Student: The target is a phage protein: MLDLTAINANLYQIKMADGETLTLKRPTQALFESIIKIGELSKNSTDSKVMEQVMEIFCRILNRNTSNKSFTLGELQDDYDFTVALMVIGDYMKYYADEITAKVNFQVAQ

The starting binder is a nanobody: QVQLVESGGGLVQAEGSLRLSCLVSGDVESYVFIGWYRQAPGKQREFVARIIFNVIINYADSVRGRFTISKDNSKKTLYLQMGSLQPEDTAVYYCRLLQNNPYWGQGTQVTVSS

Here is the predicted structure of the unmutated complex.
């Protein structure tokens, strides 16, 4: 039997500026595609537009929490600058991408 | 505060290879939105390649399959391995880091002779 509760193991954790630790679920397909598309956006868009999209993605990532907490874009724009959002997105993506890559490489090598 | 220094440019024959480096220095904790641009004589600066969020790599269509971008976070260095070089690749190549402000390097000249 496929047990989907197992997908909640080894989740990403982040300590927020207020000291609270959040546990964040894996990106949904839609979120993952939006993150990938930032690269396409940045080819032909102003830095300001790219920064806006990065902050929106940061908000969507934090709303993947398991703590029943809701964040708004305005709230995060007041509390965090763009560089923090970049660092969080980068670390979140690396955490889950490394997990996926390790599983794929193991299966291929077998 | 943040400085980018490109190196590795030069003169090379068509079909040749070069490896560009960009050393990033200053108070930067992460290099998660960083890439290469180029400007040929008489042309606008154009995107070449970038790494974003540590895992997403984009290439311009004109260099896909010939150029490889990579970085070494421990050395704070971004690389561009350029293969199968053609005369139309002749340009000044710039490293760019986007944080709260965009940062550009001074550029390194790549000249591909036929």
């Amino acid at each position: 039997m496929l047990d989907l509760t197992a997908i909640n193991a080894n989740l990403y954790q982040i300590k927020m500026a207020d000291g609270e630790t959040l546990t964040l679920k894996r990106p949904t397909q839609a979120l993952f595609e939006s993150i990938i598309k930032i690269g396409e956006l940045s080819k032909n868009s102003t830095d300001s537009k790219v920064m806006e999209q990065v902050m929106e993605i940061f908000c969507r990532i934090l709303n993947r929490n398991t703590s029943n907490k809701s964040f708004t874009l305005g709230e995060l724009q007041d509390d965090y600058d763009f560089t923090v959002a970049l660092m969080v997105i980068g670390d979140y993506m690396k955490y889950y991408a490394d997990e996926i890559t390790a599983k794929v490489n193991f299966q291929v090598a077998q | 505060q943040v400085q980018l220094v490109e190196s590795g440019g030069g003169l090379v024959q068509a079909e040749g290879s070069l490896r560009l480096s960009c050393l990033v220095s200053g108070d930067v904790e992460s290099y998660v939105f960083i890439g290469w641009y180029r400007q040929a004589p008489g042309k606008q600066r154009e995107f070449v390649a970038r790494i974003i969020f540590n895992v997403i790599i984009n290439y311009a269509d004109s260099v896909r399959g010939r150029f490889t971008i990579s970085k070494d976070n421990s050395k704070k260095t971004l690389y561009l391995q350029m293969g199968s070089l053609q005369p139309e690749d002749t340009a000044v190549y710039y490293c760019r880091l986007l944080q709260n402000n965009p940062y550009w390097g001074q550029g390194t000249q790549v000249t591909v002779s036929s």

How does it sit?

Tutor: Mostly against helices. Numbering each chain sequentially, binder F53 in CDR2 lies among target I35, I38, L86, I89, G90 and M93. In CDR3, binder R96 pairs with target D47, and binder N100 hydrogen-bonds to target D81, F82 and T83. All structures and binding changes here are computed predictions, not measurements.

Student: Binder N58 in CDR2 rests against target G39. What does N58T do?

Tutor: It is expected to help, and joins the parent sequence, our best design so far. Threonine keeps target G39 and adds K43, though binder F33 loses target S42. A compact, branched side chain probably fits this helix surface better.

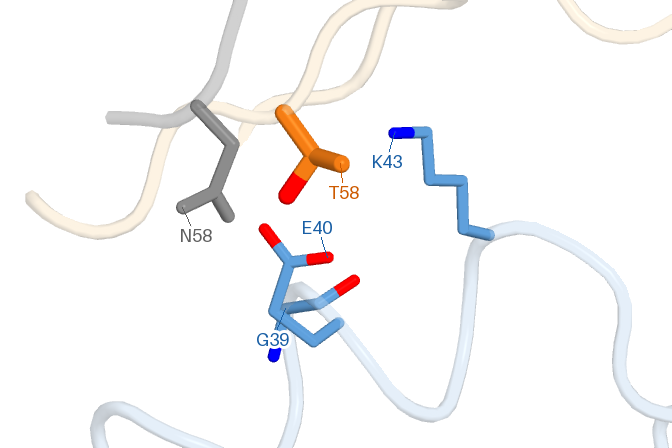
N58T beside target G39, E40 and K43, with the old side chain gray, the new one orange and target residues blue. Each close-up shows one of several predicted models, with close polar atoms joined by dashes; only those that persist from model to model count as bonds in the text.

Student: Binder I52 in CDR2 leans on target I38. How about I52D?

Tutor: That variant is predicted to bind far worse. Aspartate only grazes target G39 and S42, and binder R50 loses its hydrogen bond to the target S42 backbone. Trading hydrophobic contact for a poorly partnered charge is probably costly.

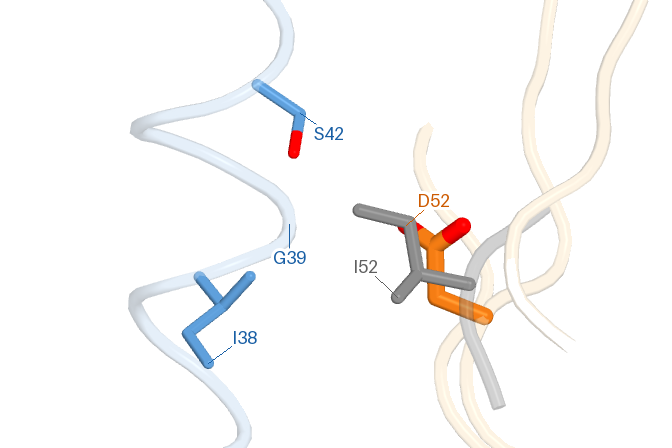
I52D with target I38, G39 and S42.

Student: What about T58W/Q99W? Binder T58 contacts target G39 and K43, while Q99 in CDR3 skims target M51, F82 and T83.

Tutor: The pair is expected to hurt badly, and no reliable placement emerges. Crowding is plausible, but neither swap can be singled out.

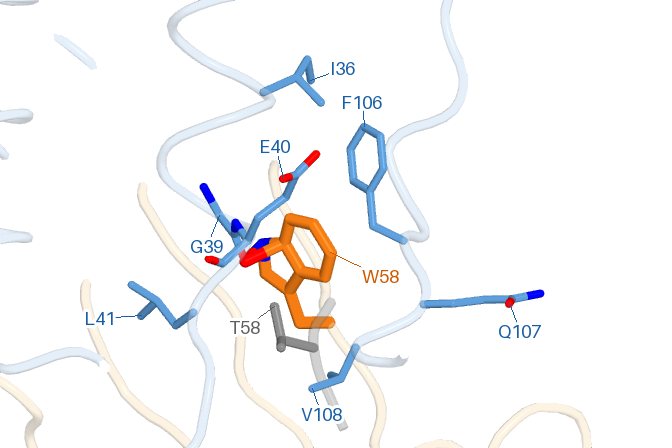
T58W near target I36, G39 and E40.

Student: And I52Y, again replacing the contact with target I38?

Tutor: Predicted binding is worse. Tyrosine hydrogen-bonds to the backbone of target I36 and G39, but the binder shifts, losing contacts from its R50, T58 and L98. The ring seems too large for the original fit.

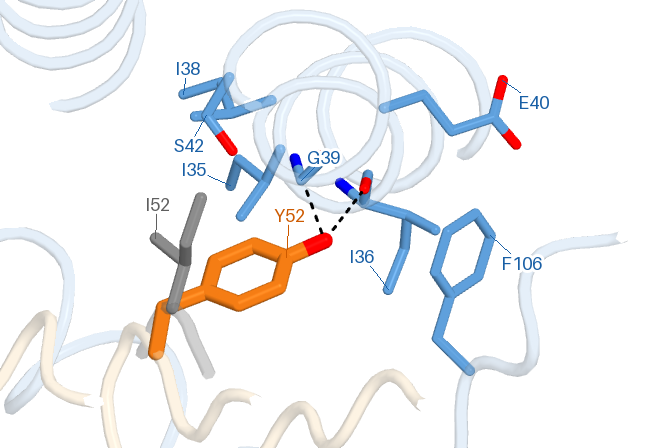
I52Y with target I36, I38 and G39.

Student: Binder E29 in CDR1 just brushes target T83 and M87. What of E29D?

Tutor: No real change is expected, so E29 stays. Aspartate settles against target M87, apparently to little effect.

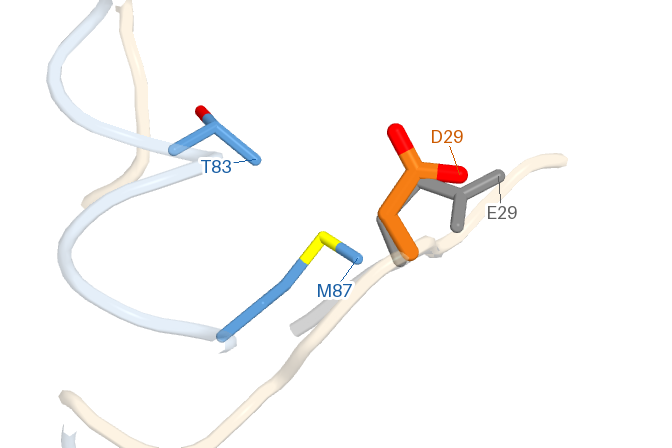
E29D with target T83 and M87.

Student: Y59V/N100H? Binder Y59 in CDR2 grazes target K43, and N100 bonds to target D81, F82 and T83.

Tutor: Together they are predicted to bind worse. Valine still grazes target K43. Histidine contacts target D81 and keeps a hydrogen bond to T83, but the rest of the network disappears. That loss is the likelier cause, though the swaps aren't separated.

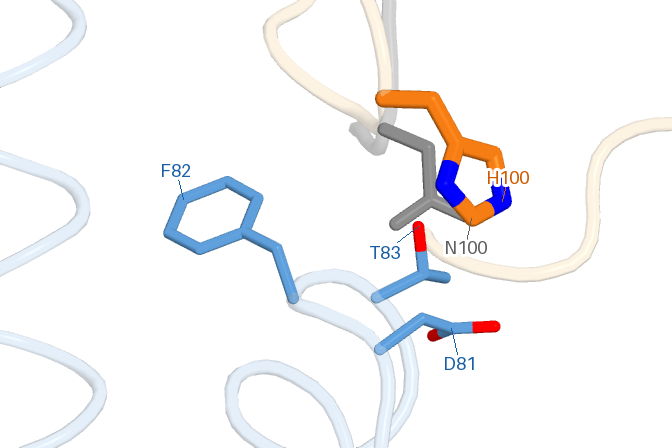
N100H with target D81, F82 and T83.

Student: Binder L98 in CDR3 nestles against target D47, M51 and F82. What happens with L98P?

Tutor: It is expected to hurt severely, and the complex becomes uncertain. Proline has less reach and constrains the backbone, either of which could spoil the fit.

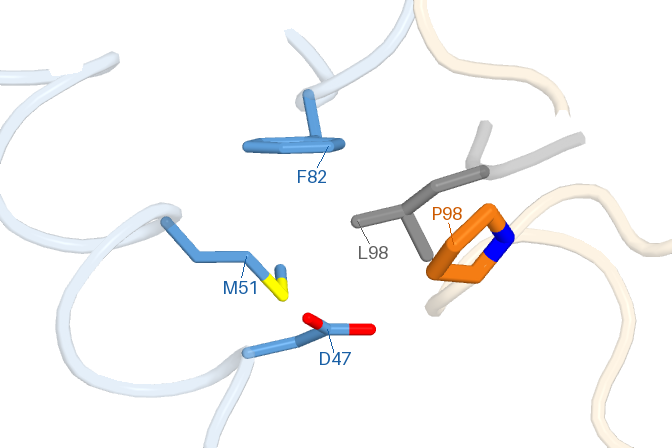
L98P with target D47, M51 and F82.

Student: And L98N, facing those same residues?

Tutor: This too is predicted to bind far worse, without a trustworthy structure. Asparagine is near leucine's size but polar, suggesting that target M51 and F82 want a hydrophobic partner.

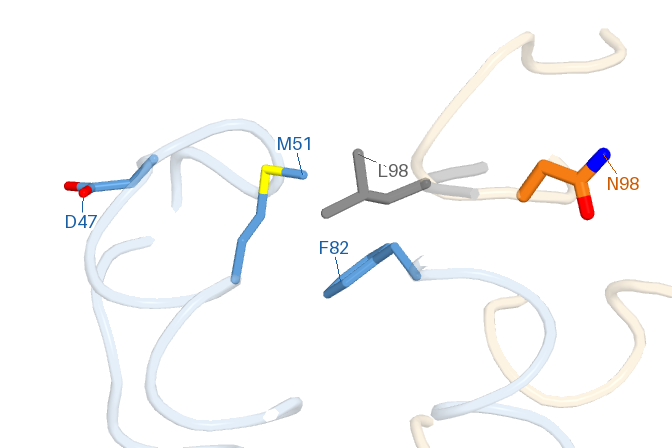
L98N with target D47, M51 and F82.

Student: Binder I56 in CDR2 covers target I35 and I36. How does I56E fare?

Tutor: The swap is expected to hurt. Glutamate keeps only target I36, and binder L98 loses target M51. A charge probably suits these isoleucines poorly.

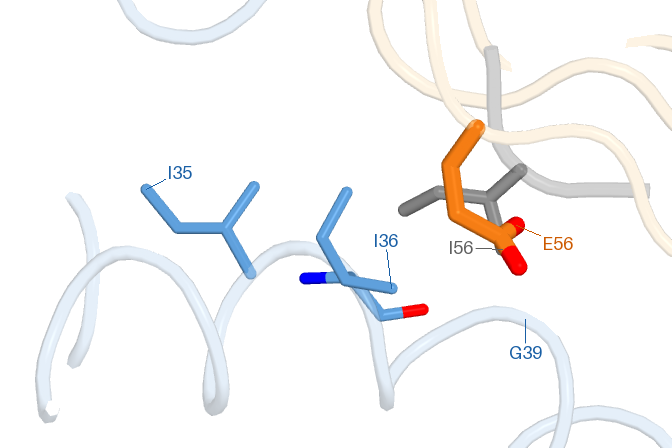
I56E with target I35, I36 and G39.

Student: What about the opposite charge against those isoleucines, I56K?

Tutor: Predicted binding is far worse than for the parent sequence, with no dependable arrangement. The patch seems to disfavor either charge.

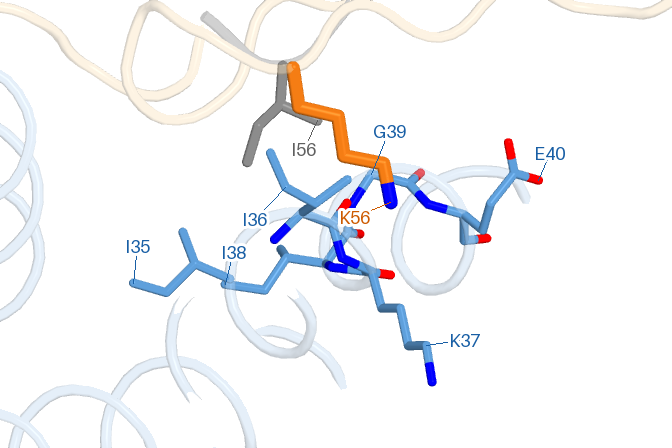
I56K laid onto the earlier design's pose, near target I35, I36 and K37.

Student: In the parent sequence, binder F53 touches target I35, I38, L86, I89 and G90. What does F53W do?

Tutor: It is predicted to bind better and is carried forward. Tryptophan keeps those neighbors, reaches target M93 and hydrogen-bonds to the backbone of target L86. Its larger ring probably fills the hydrophobic pocket more fully, while its NH finds a partner.

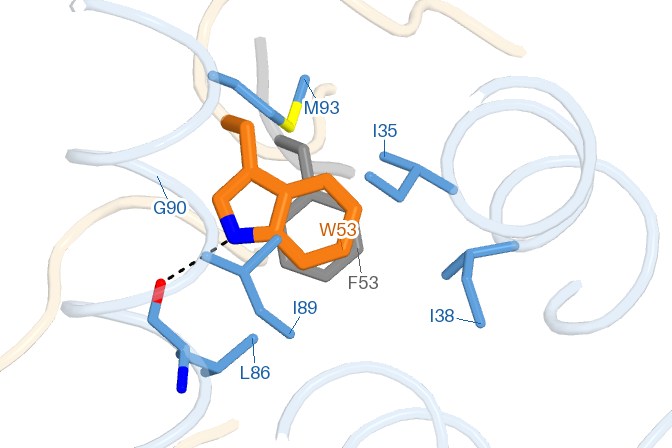
F53W among target I35, I38, L86, I89, G90 and M93.

Student: S30N/Q99L? Binder S30 in CDR1 lightly meets target T83, L86 and M87, and Q99 skims target M51, F82 and T83.

Tutor: The pair is expected to help, and both enter the parent sequence. Asparagine rests against target M87, while leucine remains as marginal as glutamine was. The firmer contact may contribute, but neither swap can be credited alone.

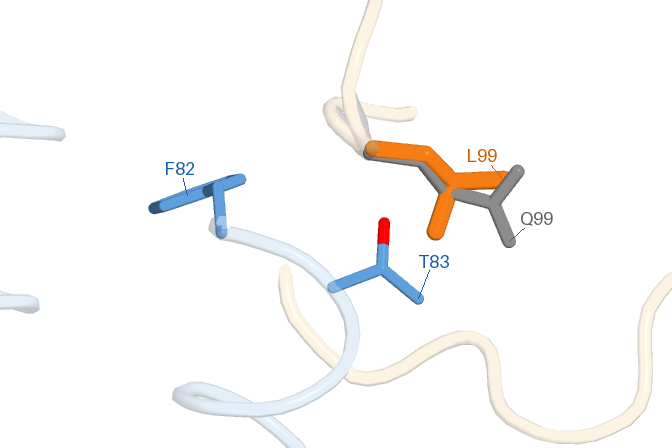
Q99L with target F82 and T83.

Student: What if I52V shortens the side chain touching target I38?

Tutor: That is expected to hurt. Valine holds no consistent target contact, and binder T58 loses a hydrogen bond to the target G39 backbone. Isoleucine seems to supply just the reach needed.

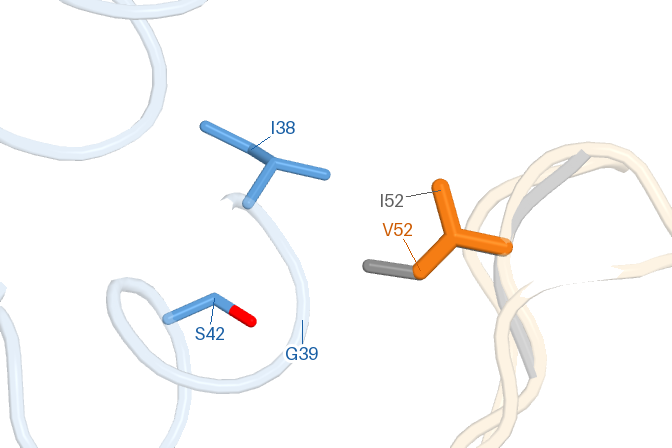
I52V with target I38, G39 and S42.

Student: And the same trim over target I35 and I36, I56V?

Tutor: Predicted binding is about level, so I56 stays. Valine loses target I35 but keeps I36. Since glutamate does likewise and fares worse, hydrophobic character probably matters more than length here.

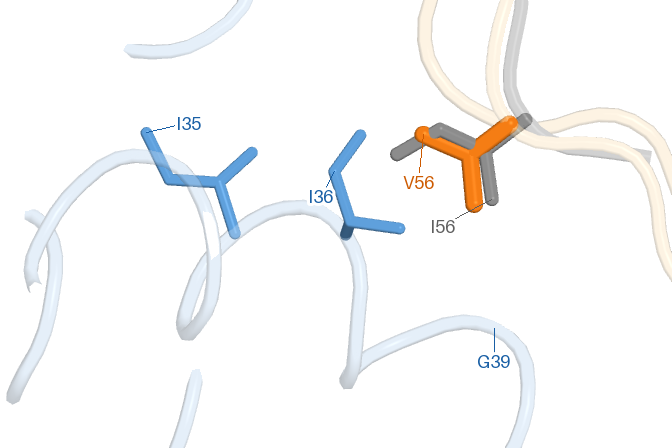
I56V with target I35, I36 and G39.

Student: Binder V55 in CDR2 hardly reaches target M93. What about V55I?

Tutor: It is expected to make little difference and isn't kept. Isoleucine finds no lasting contact, suggesting a peripheral position.

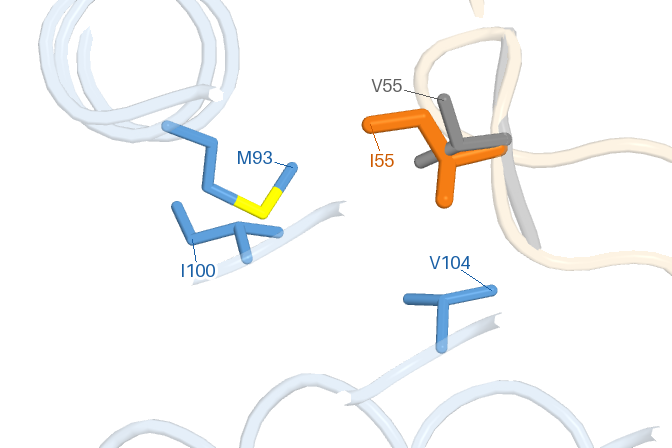
V55I with target M93, I100 and V104.

Student: Binder T58 contacts target K43 and G39, hydrogen-bonding to the glycine's backbone. How does T58D do?

Tutor: The variant is predicted to bind far worse. Aspartate forms a salt bridge with target K43, but binder D61 loses its own bridge to that lysine. The new charge also sits near target E40, and the G39 bond goes. Repulsion and lost contacts probably outweigh the new pairing.

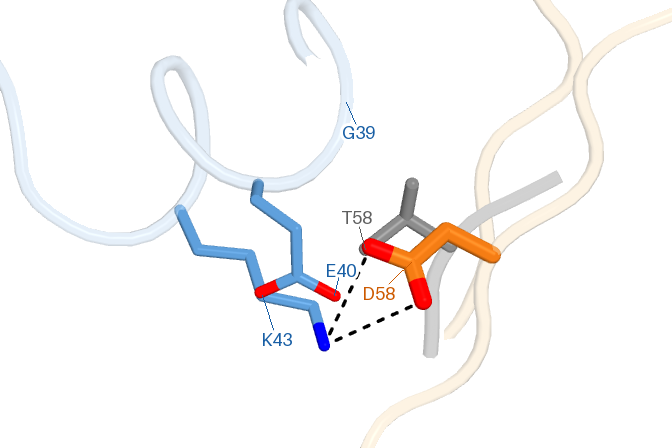
T58D with target G39, E40 and K43.

Student: Binder W53 fills its pocket, reaching target M93 and bonding to the target L86 backbone. What of W53Y?

Tutor: It is expected to hurt greatly. Tyrosine keeps the other pocket contacts but loses those, and binder N100 loses backbone hydrogen bonds with target T83. Phenylalanine is accommodated without reaching M93, so tyrosine's hydroxyl may add a penalty in these greasy surroundings.

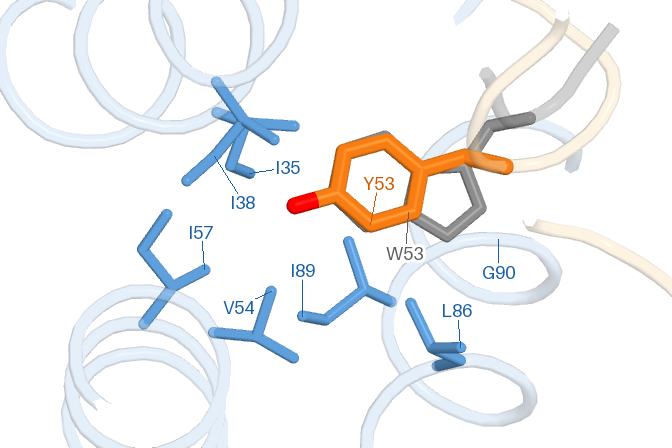
W53Y among target I35, I38, L86, I89 and G90.

Student: And V55L, where binder valine grazes target M93?

Tutor: Predicted binding is essentially unchanged, and V55 stays. Leucine likewise only brushes target M93. Binder T58 loses its bond to target G39, with no evident cost.

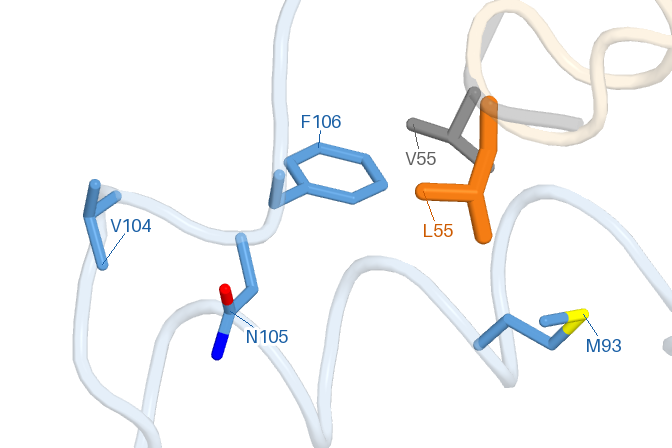
V55L with target M93, V104 and F106.

Student: Which design is best overall?

Tutor: S30N/F53W/N58T/Q99L, which is predicted to bind far better than the start, with a confidently modelled interface: QVQLVESGGGLVQAEGSLRLSCLVSGDVENYVFIGWYRQAPGKQREFVARIIWNVIITYADSVRGRFTISKDNSKKTLYLQMGSLQPEDTAVYYCRLLLNNPYWGQGTQVTVSS

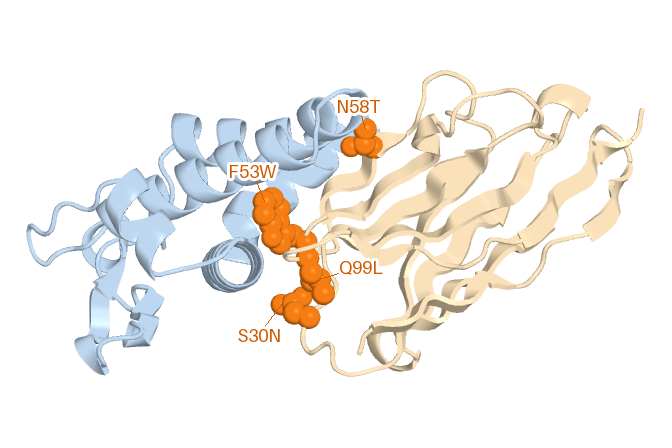
The final complex, with the target pale blue, the binder pale orange and side chains that differ from the start as orange spheres.

Student: What does this target want from a binder?

Tutor: The predictions favor well-fitted hydrophobic side chains: tryptophan at binder 53 in the pocket between target I35, I38, L86 and M93, isoleucine at 52 against target I38, leucine at 98 against target M51 and F82, and isoleucine or valine at 56 over target I36. Binder 58 does best with compact, neutral threonine beside target G39.

Around these, the favored design keeps polar links from binder R50 to target S42, binder D61 to target K43, binder R96 to target D47, and binder N100 to target D81 through T83. Binder N30 and L99 are supported only as a pair, while 29 and 55 tolerate conservative swaps.

The predictions argue against charge at binder 52 or 56, aspartate at 58, tyrosine at 52 or 53, shortening 52, and proline or asparagine at 98. A new hydrogen bond or salt bridge is not expected to help if it displaces a good existing fit.